Nanobody design against the toxin RelG

The target was the toxin RelG from Methylobacteriaceae, or possibly one domain of it: MGKDLVFTRAAARTLSRMPRDTEDLIRRKLRQYASDPASLANNVKALKGEGERCRLRIGDWRAVFTIEADRIIVHAVGPRGSIYG

The starting binder was this nanobody: EVQLVESGGGVVQPGGSLRLSCAASGFTLSESYMYWYRQAAGIERELIAYIDDDGDTYYVDSVKGRFTISRDNSENTMYLQMNSLRAEDTGLYYCARDENSDLIYENSSRGIDHWGQGTLVTVSS

Here is the predicted structure of the unmutated complex.
């Protein structure tokens, strides 16, 4: 039922440079989505013109990801407004 | 050829400390993402922590604040300082490398291309 949570090195590096509390929140929400997508469905939106890319809203932060059969790949994390382009 | 050799495991009481070493050969350790995994009996290897090629670190919640990764580039060696050890920290500890993947798997060992032999840590009273 749940999917593996996977980060690009770029996304992982961005997370590792955030304040610890912010990194923890973002990782917890991504794990929640990977294990129970319905619980965060209202926070997910498909990105226009980005093929299979979606974003997850986490407070003032956004995570851009794609969904594969057995994994979710997080491509980028950043403040709202900064990662859609 | 790439080799990773762990050492420093042993038996320690709860609350104690150990320092694990991972000596690397066949590549420059500081240019790779380097990982520590552990394996309790009957369980798959679990990620504990990693250090990237810029020296930035990640720790899973269960070890955060208690374990610290460091490295000595002149010795091509990575370390794991383990403090405030608990019974649940018992297991076989592996260092690991991923050279060929641009992906980091948070909850599996996919993407790891080289493993050490492991060093056993036993926390018992």
């Amino acid at each position: 039922m749940g999917k593996d949570l996977v980060f690009t090195r770029a996304a992982a590096r961005t997370l590792s440079r955030m304040p610890r509390d912010t990194e923890d929140l973002i990782r917890r929400k991504l794990r929640q989505y990977a294990s129970d997508p319905a619980s965060l469905a209202n926070n997910v939106k498909a990105l226009k013109g980005e093929g299979e890319r979606c974003r997850l809203r986490i407070g003032d932060w956004r995570a851009v990801f794609t969904i594969e059969a057995d994994r979710i790949i997080v491509h980028a994390v950043g403040p709202r407004g900064s990662i859609y382009g | 050829e790439v080799q990773l050799v762990e050492s420093g495991g042993g038996v320690v009481q709860p609350g104690g400390s150990l320092r694990l070493s991972c000596a690397a050969s066949g590549f420059t350790l500081s240019e790779s993402y380097m990982y520590w995994y552990r394996q309790a009996a009957g369980i798959e290897r679990e990620l504990i922590a990693y250090i990237d090629d810029d020296g930035d670190t990640y720790y899973v919640d269960s070890v955060k604040g208690r374990f610290t990764i460091s490295r000595d580039n002149s010795e091509n060696t990575m370390y794991l300082q383990m403090n405030s050890l608990r019974a649940e920290d018992t297991g076989l500890y592996y260092c690991a490398r991923d050279e060929n993947s641009d992906l980091i798997y948070e909850n599996s060992s996919r993407g790891i291309d080289h493993w050490g032999q492991g060093t056993l840590v036993t926390v018992s009273s």

The site combined a strand of the target, running from D4 to T8, with a helical surface rich in arginine, including R9, R13, R17, R27 and R31. The binder's CDR3 loop lay along the strand, while CDR1 and CDR2 faced the helical surface. Residues are numbered sequentially along each chain, without an antibody numbering scheme. All structures and binding outcomes here were computed, and none was measured. Each candidate was made from the incumbent, the best design up to that point, and compared with it.

The first candidate changed I to V at position 104 and was predicted to diminish binding. In CDR3, I104 had paired its backbone with target F7 and rested against target R9. Valine is only one carbon smaller, yet the binder could no longer be placed reliably, a result the contacts did not explain.

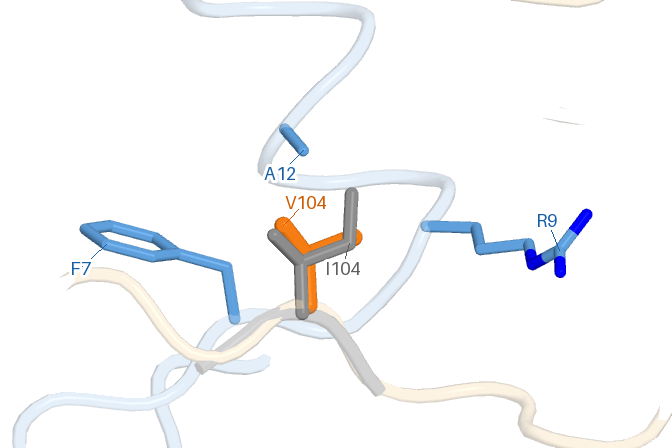
I to V at position 104 beside target F7, R9 and A12, with the old side chain gray, the new one orange and target residues blue. Here and below, any dashes link polar atoms that lie close in one sampled model; the text goes by what most predictions agree on, which may be fewer bonds.

Predicted affinity decreased with Y to E at position 33, Y to I at position 50 and D to Y at position 56. These CDR1 and CDR2 residues had respectively touched target R9, hydrogen-bonded to target R27 and formed a salt bridge with target R17. No dependable complex emerged, perhaps because several holds on the arginines were disturbed together.

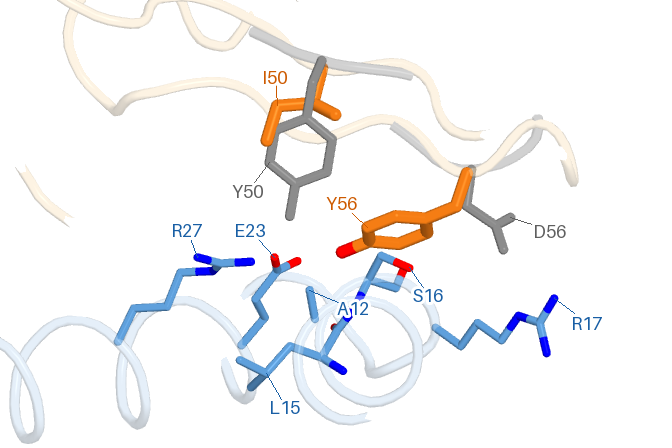
D to Y at position 56 and Y to I at position 50, overlaid on the earlier pose near target R17 and R27.

Combining Y to L at position 58, D to K at position 102 and L to F at position 103 was computed to be unfavorable. Binder Y58 had leaned on target R27, D102 had paired backbones with target R9, and L103 had covered target V6 and T8. The new placement was uncertain. Lysine may have suited this basic surface poorly, but was not tested alone.

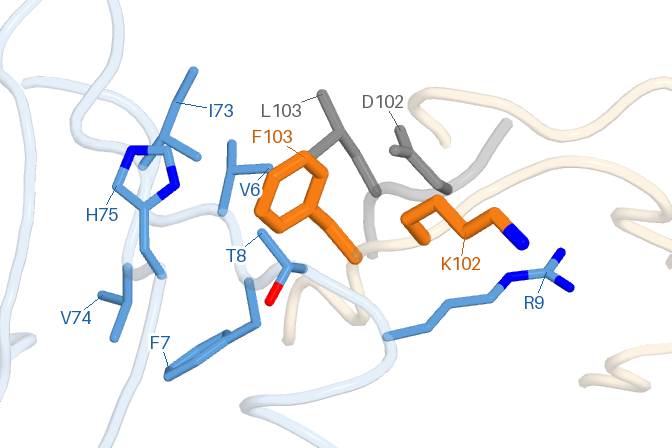
L to F at position 103 and D to K at position 102, overlaid on the earlier pose near target V6, T8 and R9.

Y to L at position 105 ranked lower. This CDR3 tyrosine had lain against target V6 and hydrogen-bonded to target R71. Leucine is hydrophobic but has neither ring nor hydroxyl, which may be why the candidate found no clear binding mode.

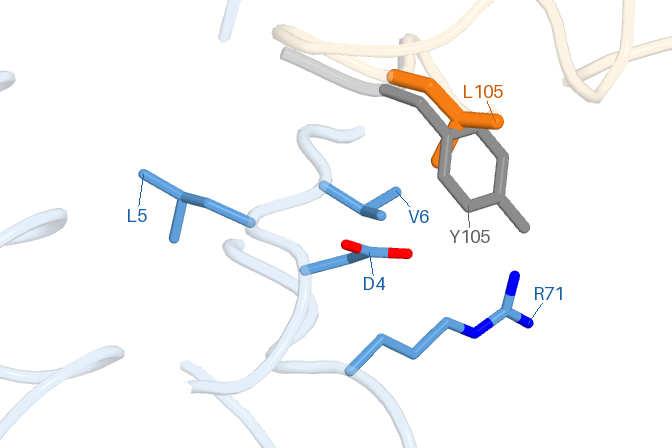
Y to L at position 105 beside target V6 and R71.

Y to W at position 33 was predicted to boost binding greatly. Where the CDR1 tyrosine had touched target R9, tryptophan also reached A12 and R13, so its broader ring probably covered the helix better. Elsewhere, binder K64 lost its contact with the like-charged target R20. This candidate became the incumbent.

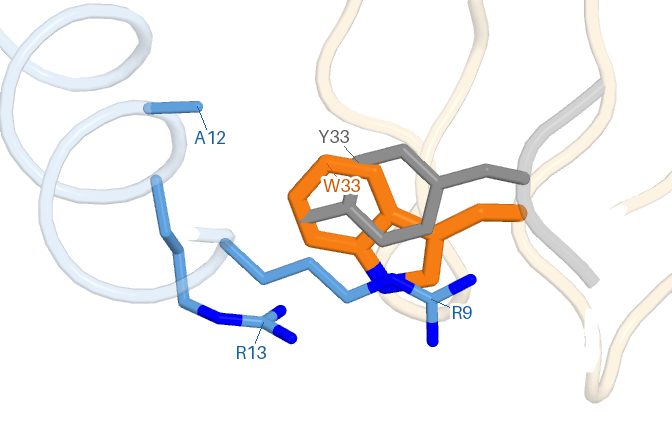
Y to W at position 33 beside target R9, A12 and R13.

With Y to F at position 105, E to V at position 106 and N to K at position 107, predicted affinity decreased sharply. Binder E106 had paired backbones with target L5 and formed salt bridges with R27 and R31, while binder N107 had bonded to the L5 backbone. Removing the acid and the hydroxyl of Y105 plausibly cost polar contacts, though there was no trustworthy structure to show it.

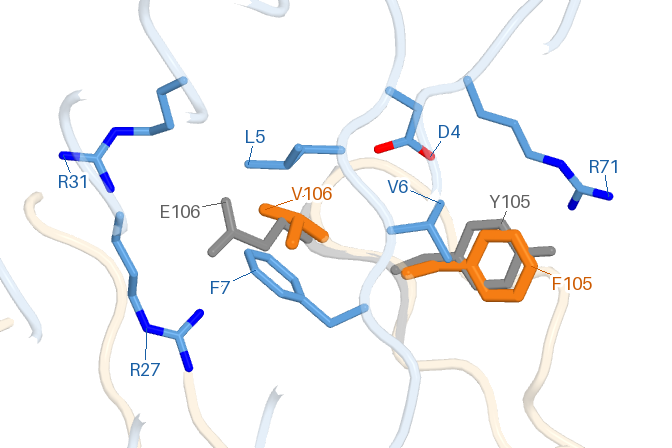
E to V at position 106 and Y to F at position 105 near target V6, R27, R31 and R71.

I to V at position 104, N to T at position 107 and R to K at position 110 were together predicted to be beneficial. V104 and T107 kept their predecessors' contacts. Binder R110 had paired with target D70 but sat near the like-charged R71, whereas K110 paired with target D4, which also gained a hydrogen bond from binder S108. Better charge matching may have helped, though no change was isolated here and valine alone had ranked lower in the starting design. All three were carried forward.

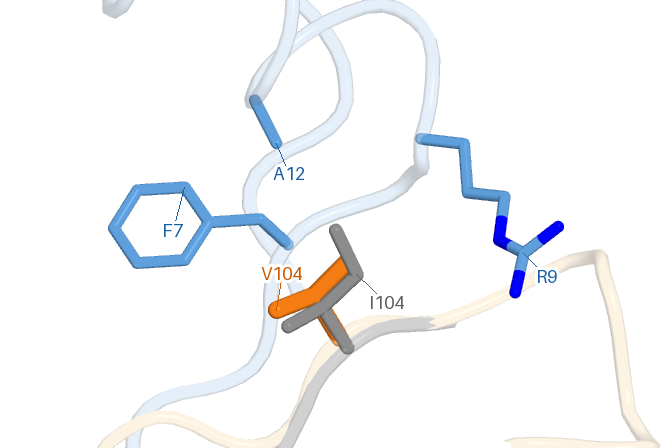
I to V at position 104 beside target F7, R9 and A12.

The candidate with D to E at position 98, T to Y at position 107 and S to Y at position 108 ranked far lower. Binder D98 had made a backbone hydrogen bond with target R9, and the small T107 and S108 had bonded to target L5 and D4. Tyrosines may have crowded that end of the strand, but their placement was unreliable.

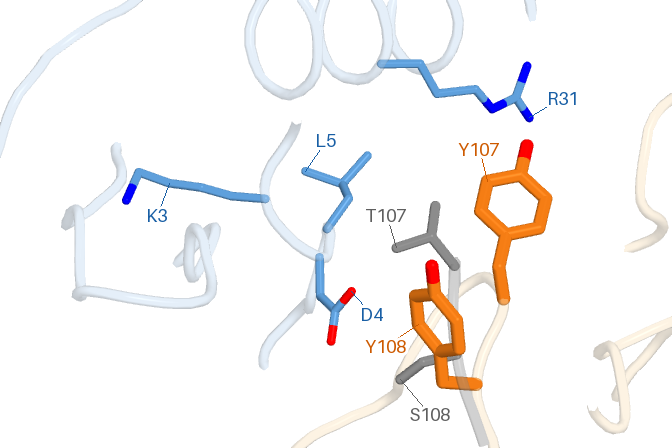
T to Y at position 107 and S to Y at position 108 near target K3, D4 and L5.

V to R at position 104, T to R at position 107 and K to F at position 110 were predicted to be strongly deleterious. The old residues had held target F7, L5 and D4, respectively, and no convincing complex formed without them. Adding arginines against a basic target while removing a partner for its D4 was a plausible cause.

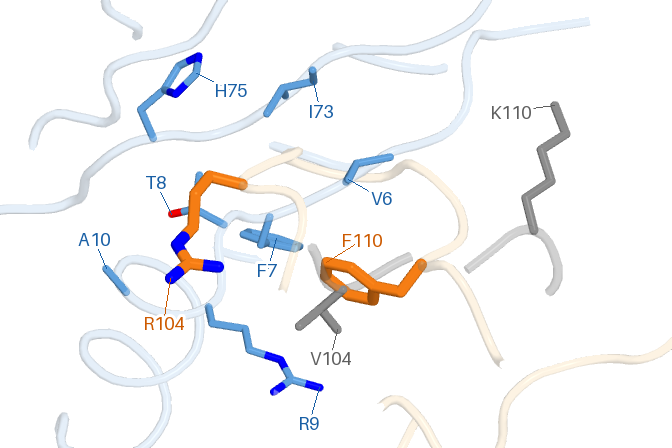
V to R at position 104 and K to F at position 110, overlaid on the earlier pose near target V6, F7 and R9.

A large decrease in predicted affinity followed W to Y at position 33, S to E at position 101 and V to W at position 104. Each replaced residue had contacted target R9, and the new arrangement was uncertain. Giving up the wider reach of W33 probably contributed, though the CDR3 changes may also have mattered.

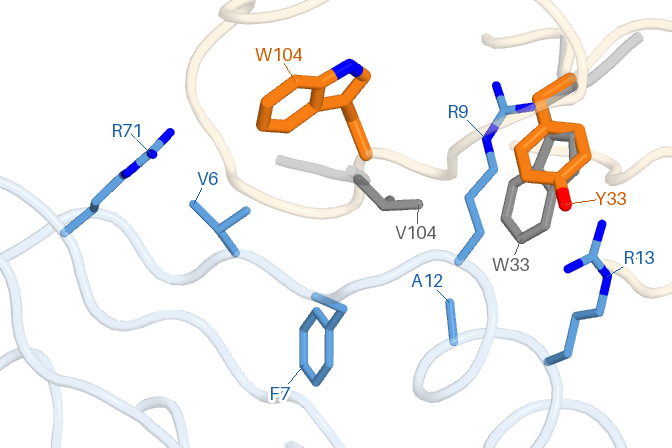
V to W at position 104 and W to Y at position 33, overlaid on the earlier pose near target F7, R9 and R13.

Y to R at position 105 was computed to be highly unfavorable. It put a positive charge where tyrosine had met target V6 and R71. Repulsion from R71 was a reasonable inference, although the binder had no well-defined position.

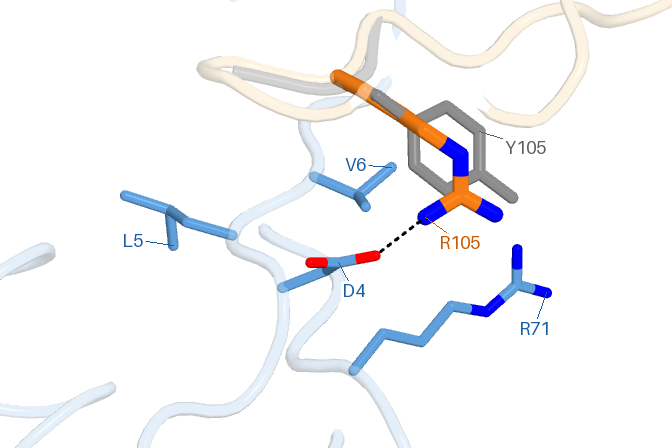
Y to R at position 105 beside target D4, V6 and R71.

Changing T to L at position 57, V to E at position 104 and K to R at position 110 was predicted to diminish binding severely. In CDR2, T57 had only grazed target S16, while V104 had lain against target R9 and K110 had paired with target D4. No reliable complex resulted, so an added acid near the arginines was no guarantee of a better fit.

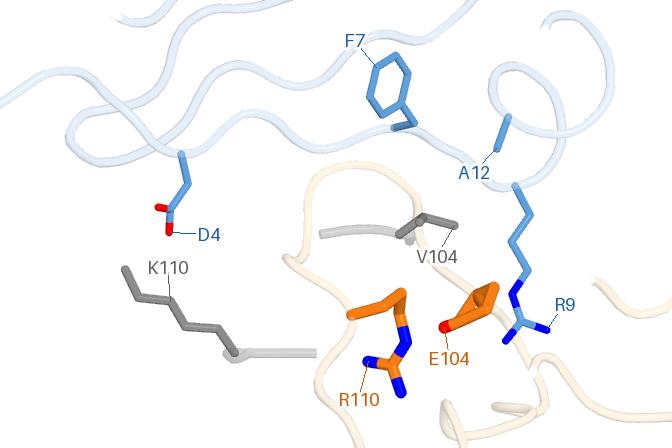
V to E at position 104 and K to R at position 110, overlaid on the earlier pose near target D4, F7 and R9.

S to W at position 101, L to V at position 103 and Y to I at position 105 ranked far lower as a set. Binder S101 had bonded to target R9, and L103 and Y105 had both covered target V6. The shorter, branched replacements at 103 and 105 may have covered the strand less well, but the structure was too uncertain to tell.

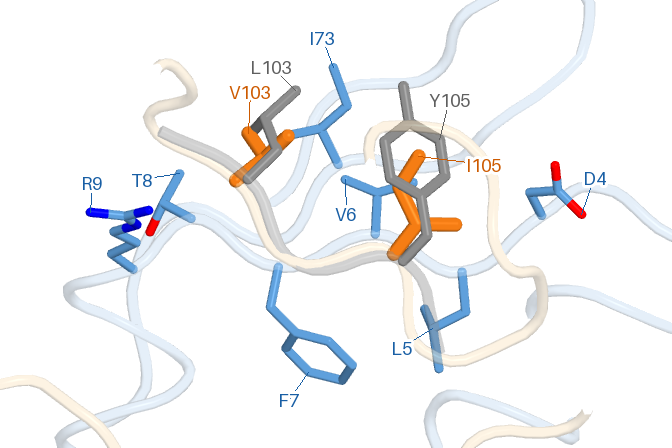
L to V at position 103 and Y to I at position 105 near target V6 and T8.

Predicted affinity increased with D to S at position 52, D to E at position 54 and N to G at position 100. In CDR2, D54 had formed a salt bridge with target R17, whereas E54 bridged both R13 and R17 and lay against R13. S52 gave up a faint contact with target R13, and G100 newly brushed target R9. Binder D98 lost its backbone bond to target R9, and E106 its salt bridge to target R31. Glutamate's longer reach may have outweighed those losses, but it was not tested separately. This candidate became the incumbent.

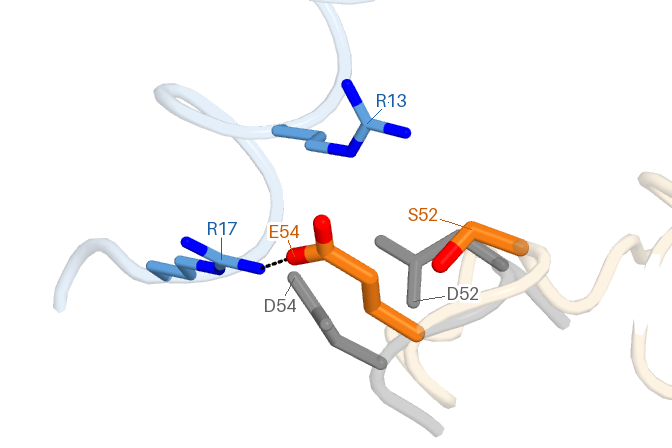
D to E at position 54 and D to S at position 52 beside target R13 and R17.

Together, S to N at position 101, V to Y at position 104 and Y to R at position 105 were predicted to be markedly deleterious. N101 lost the hydrogen bond to target R9, and Y104 kept its backbone pairing but shifted its packing from target R9 to F7. R105 still touched target V6 and took over target D4 from binder K110, but sat near the like-charged target R71. Binder W33 also lost target R13. New polar contacts from binder Y50, D56 and E106 apparently did not compensate.

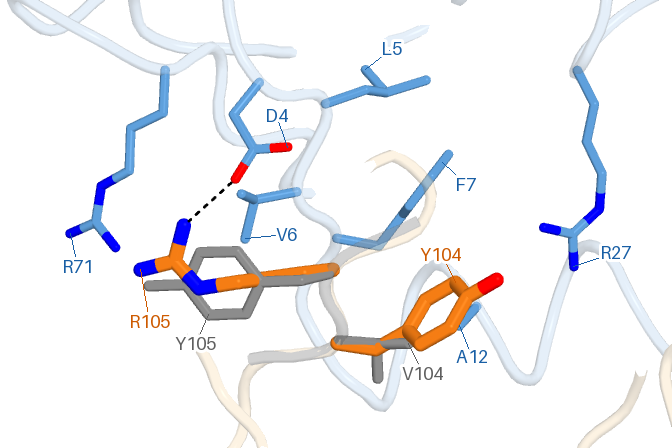
V to Y at position 104 and Y to R at position 105 near target D4, F7 and R71.

S to G at position 30, E to R at position 31 and S to Y at position 32 were predicted to be about neutral. These CDR1 positions made no lasting contact with the target before or after, which probably explained their tolerance of even a charge reversal. The incumbent stayed.

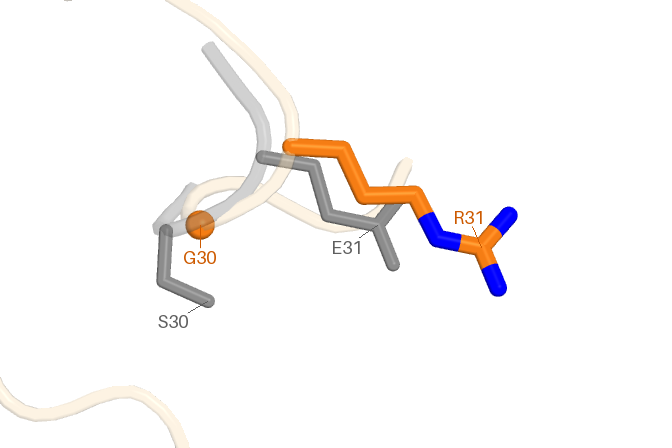
S to G at position 30 and E to R at position 31, with no target residue near enough to draw.

G to M at position 100, V to W at position 104 and Y to L at position 105 were computed to be very unfavorable. Larger side chains replaced G100 and V104 beside target R9, and the hydroxyl that had bonded to target R71 was removed. Crowding and the missing bond may both have counted, though no credible pose was available to inspect.

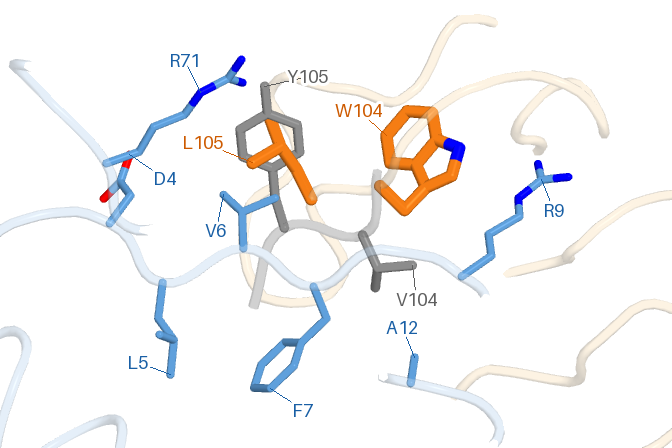
V to W at position 104 and Y to L at position 105 near target V6, F7, R9 and R71.

The best design came from the fourteenth candidate and ranked far higher than the start, differing from it by W33, S52, E54, G100, V104, T107 and K110. Its interface was predicted with confidence, and its sequence was: EVQLVESGGGVVQPGGSLRLSCAASGFTLSESWMYWYRQAAGIERELIAYISDEGDTYYVDSVKGRFTISRDNSENTMYLQMNSLRAEDTGLYYCARDEGSDLVYETSSKGIDHWGQGTLVTVSS

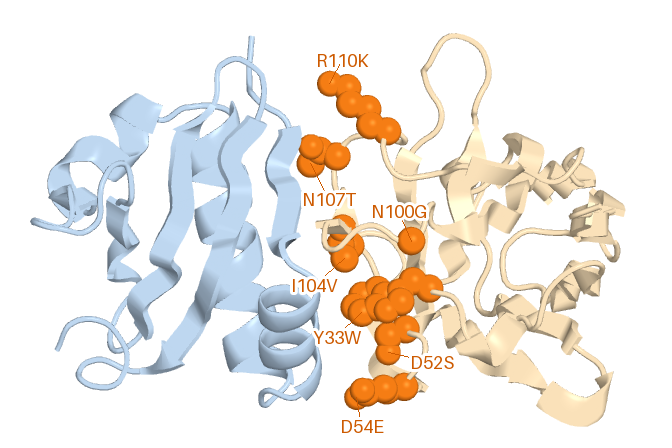
The final complex, with the target pale blue, the binder pale orange and side chains that differ from the start as orange spheres.

Overall, the predictions favored a CDR3 that paired its backbone at positions 102, 104 and 106 with target R9, F7 and L5. Along that stretch they favored leucine at 103, a compact hydrophobic residue at 104, tyrosine at 105 for target V6 and R71, and glutamate at 106 for target R27. Small polar residues at 107 and 108 and lysine at 110 served target L5, D4 and D70. On the helical surface, tryptophan at binder position 33 was the one predicted gain traced to a single change. Acids at 53, 54 and 56 met target R13 and R17, binder Y50 and Y58 met target R27, and framework D61 and K64 paired with target R31 and D24.

The predictions argued against replacing binder Y105. They also disfavored bulky or charged residues at 104 and 107, larger residues at 101 and added positive charge between 102 and 107, although most of that evidence came from combined changes.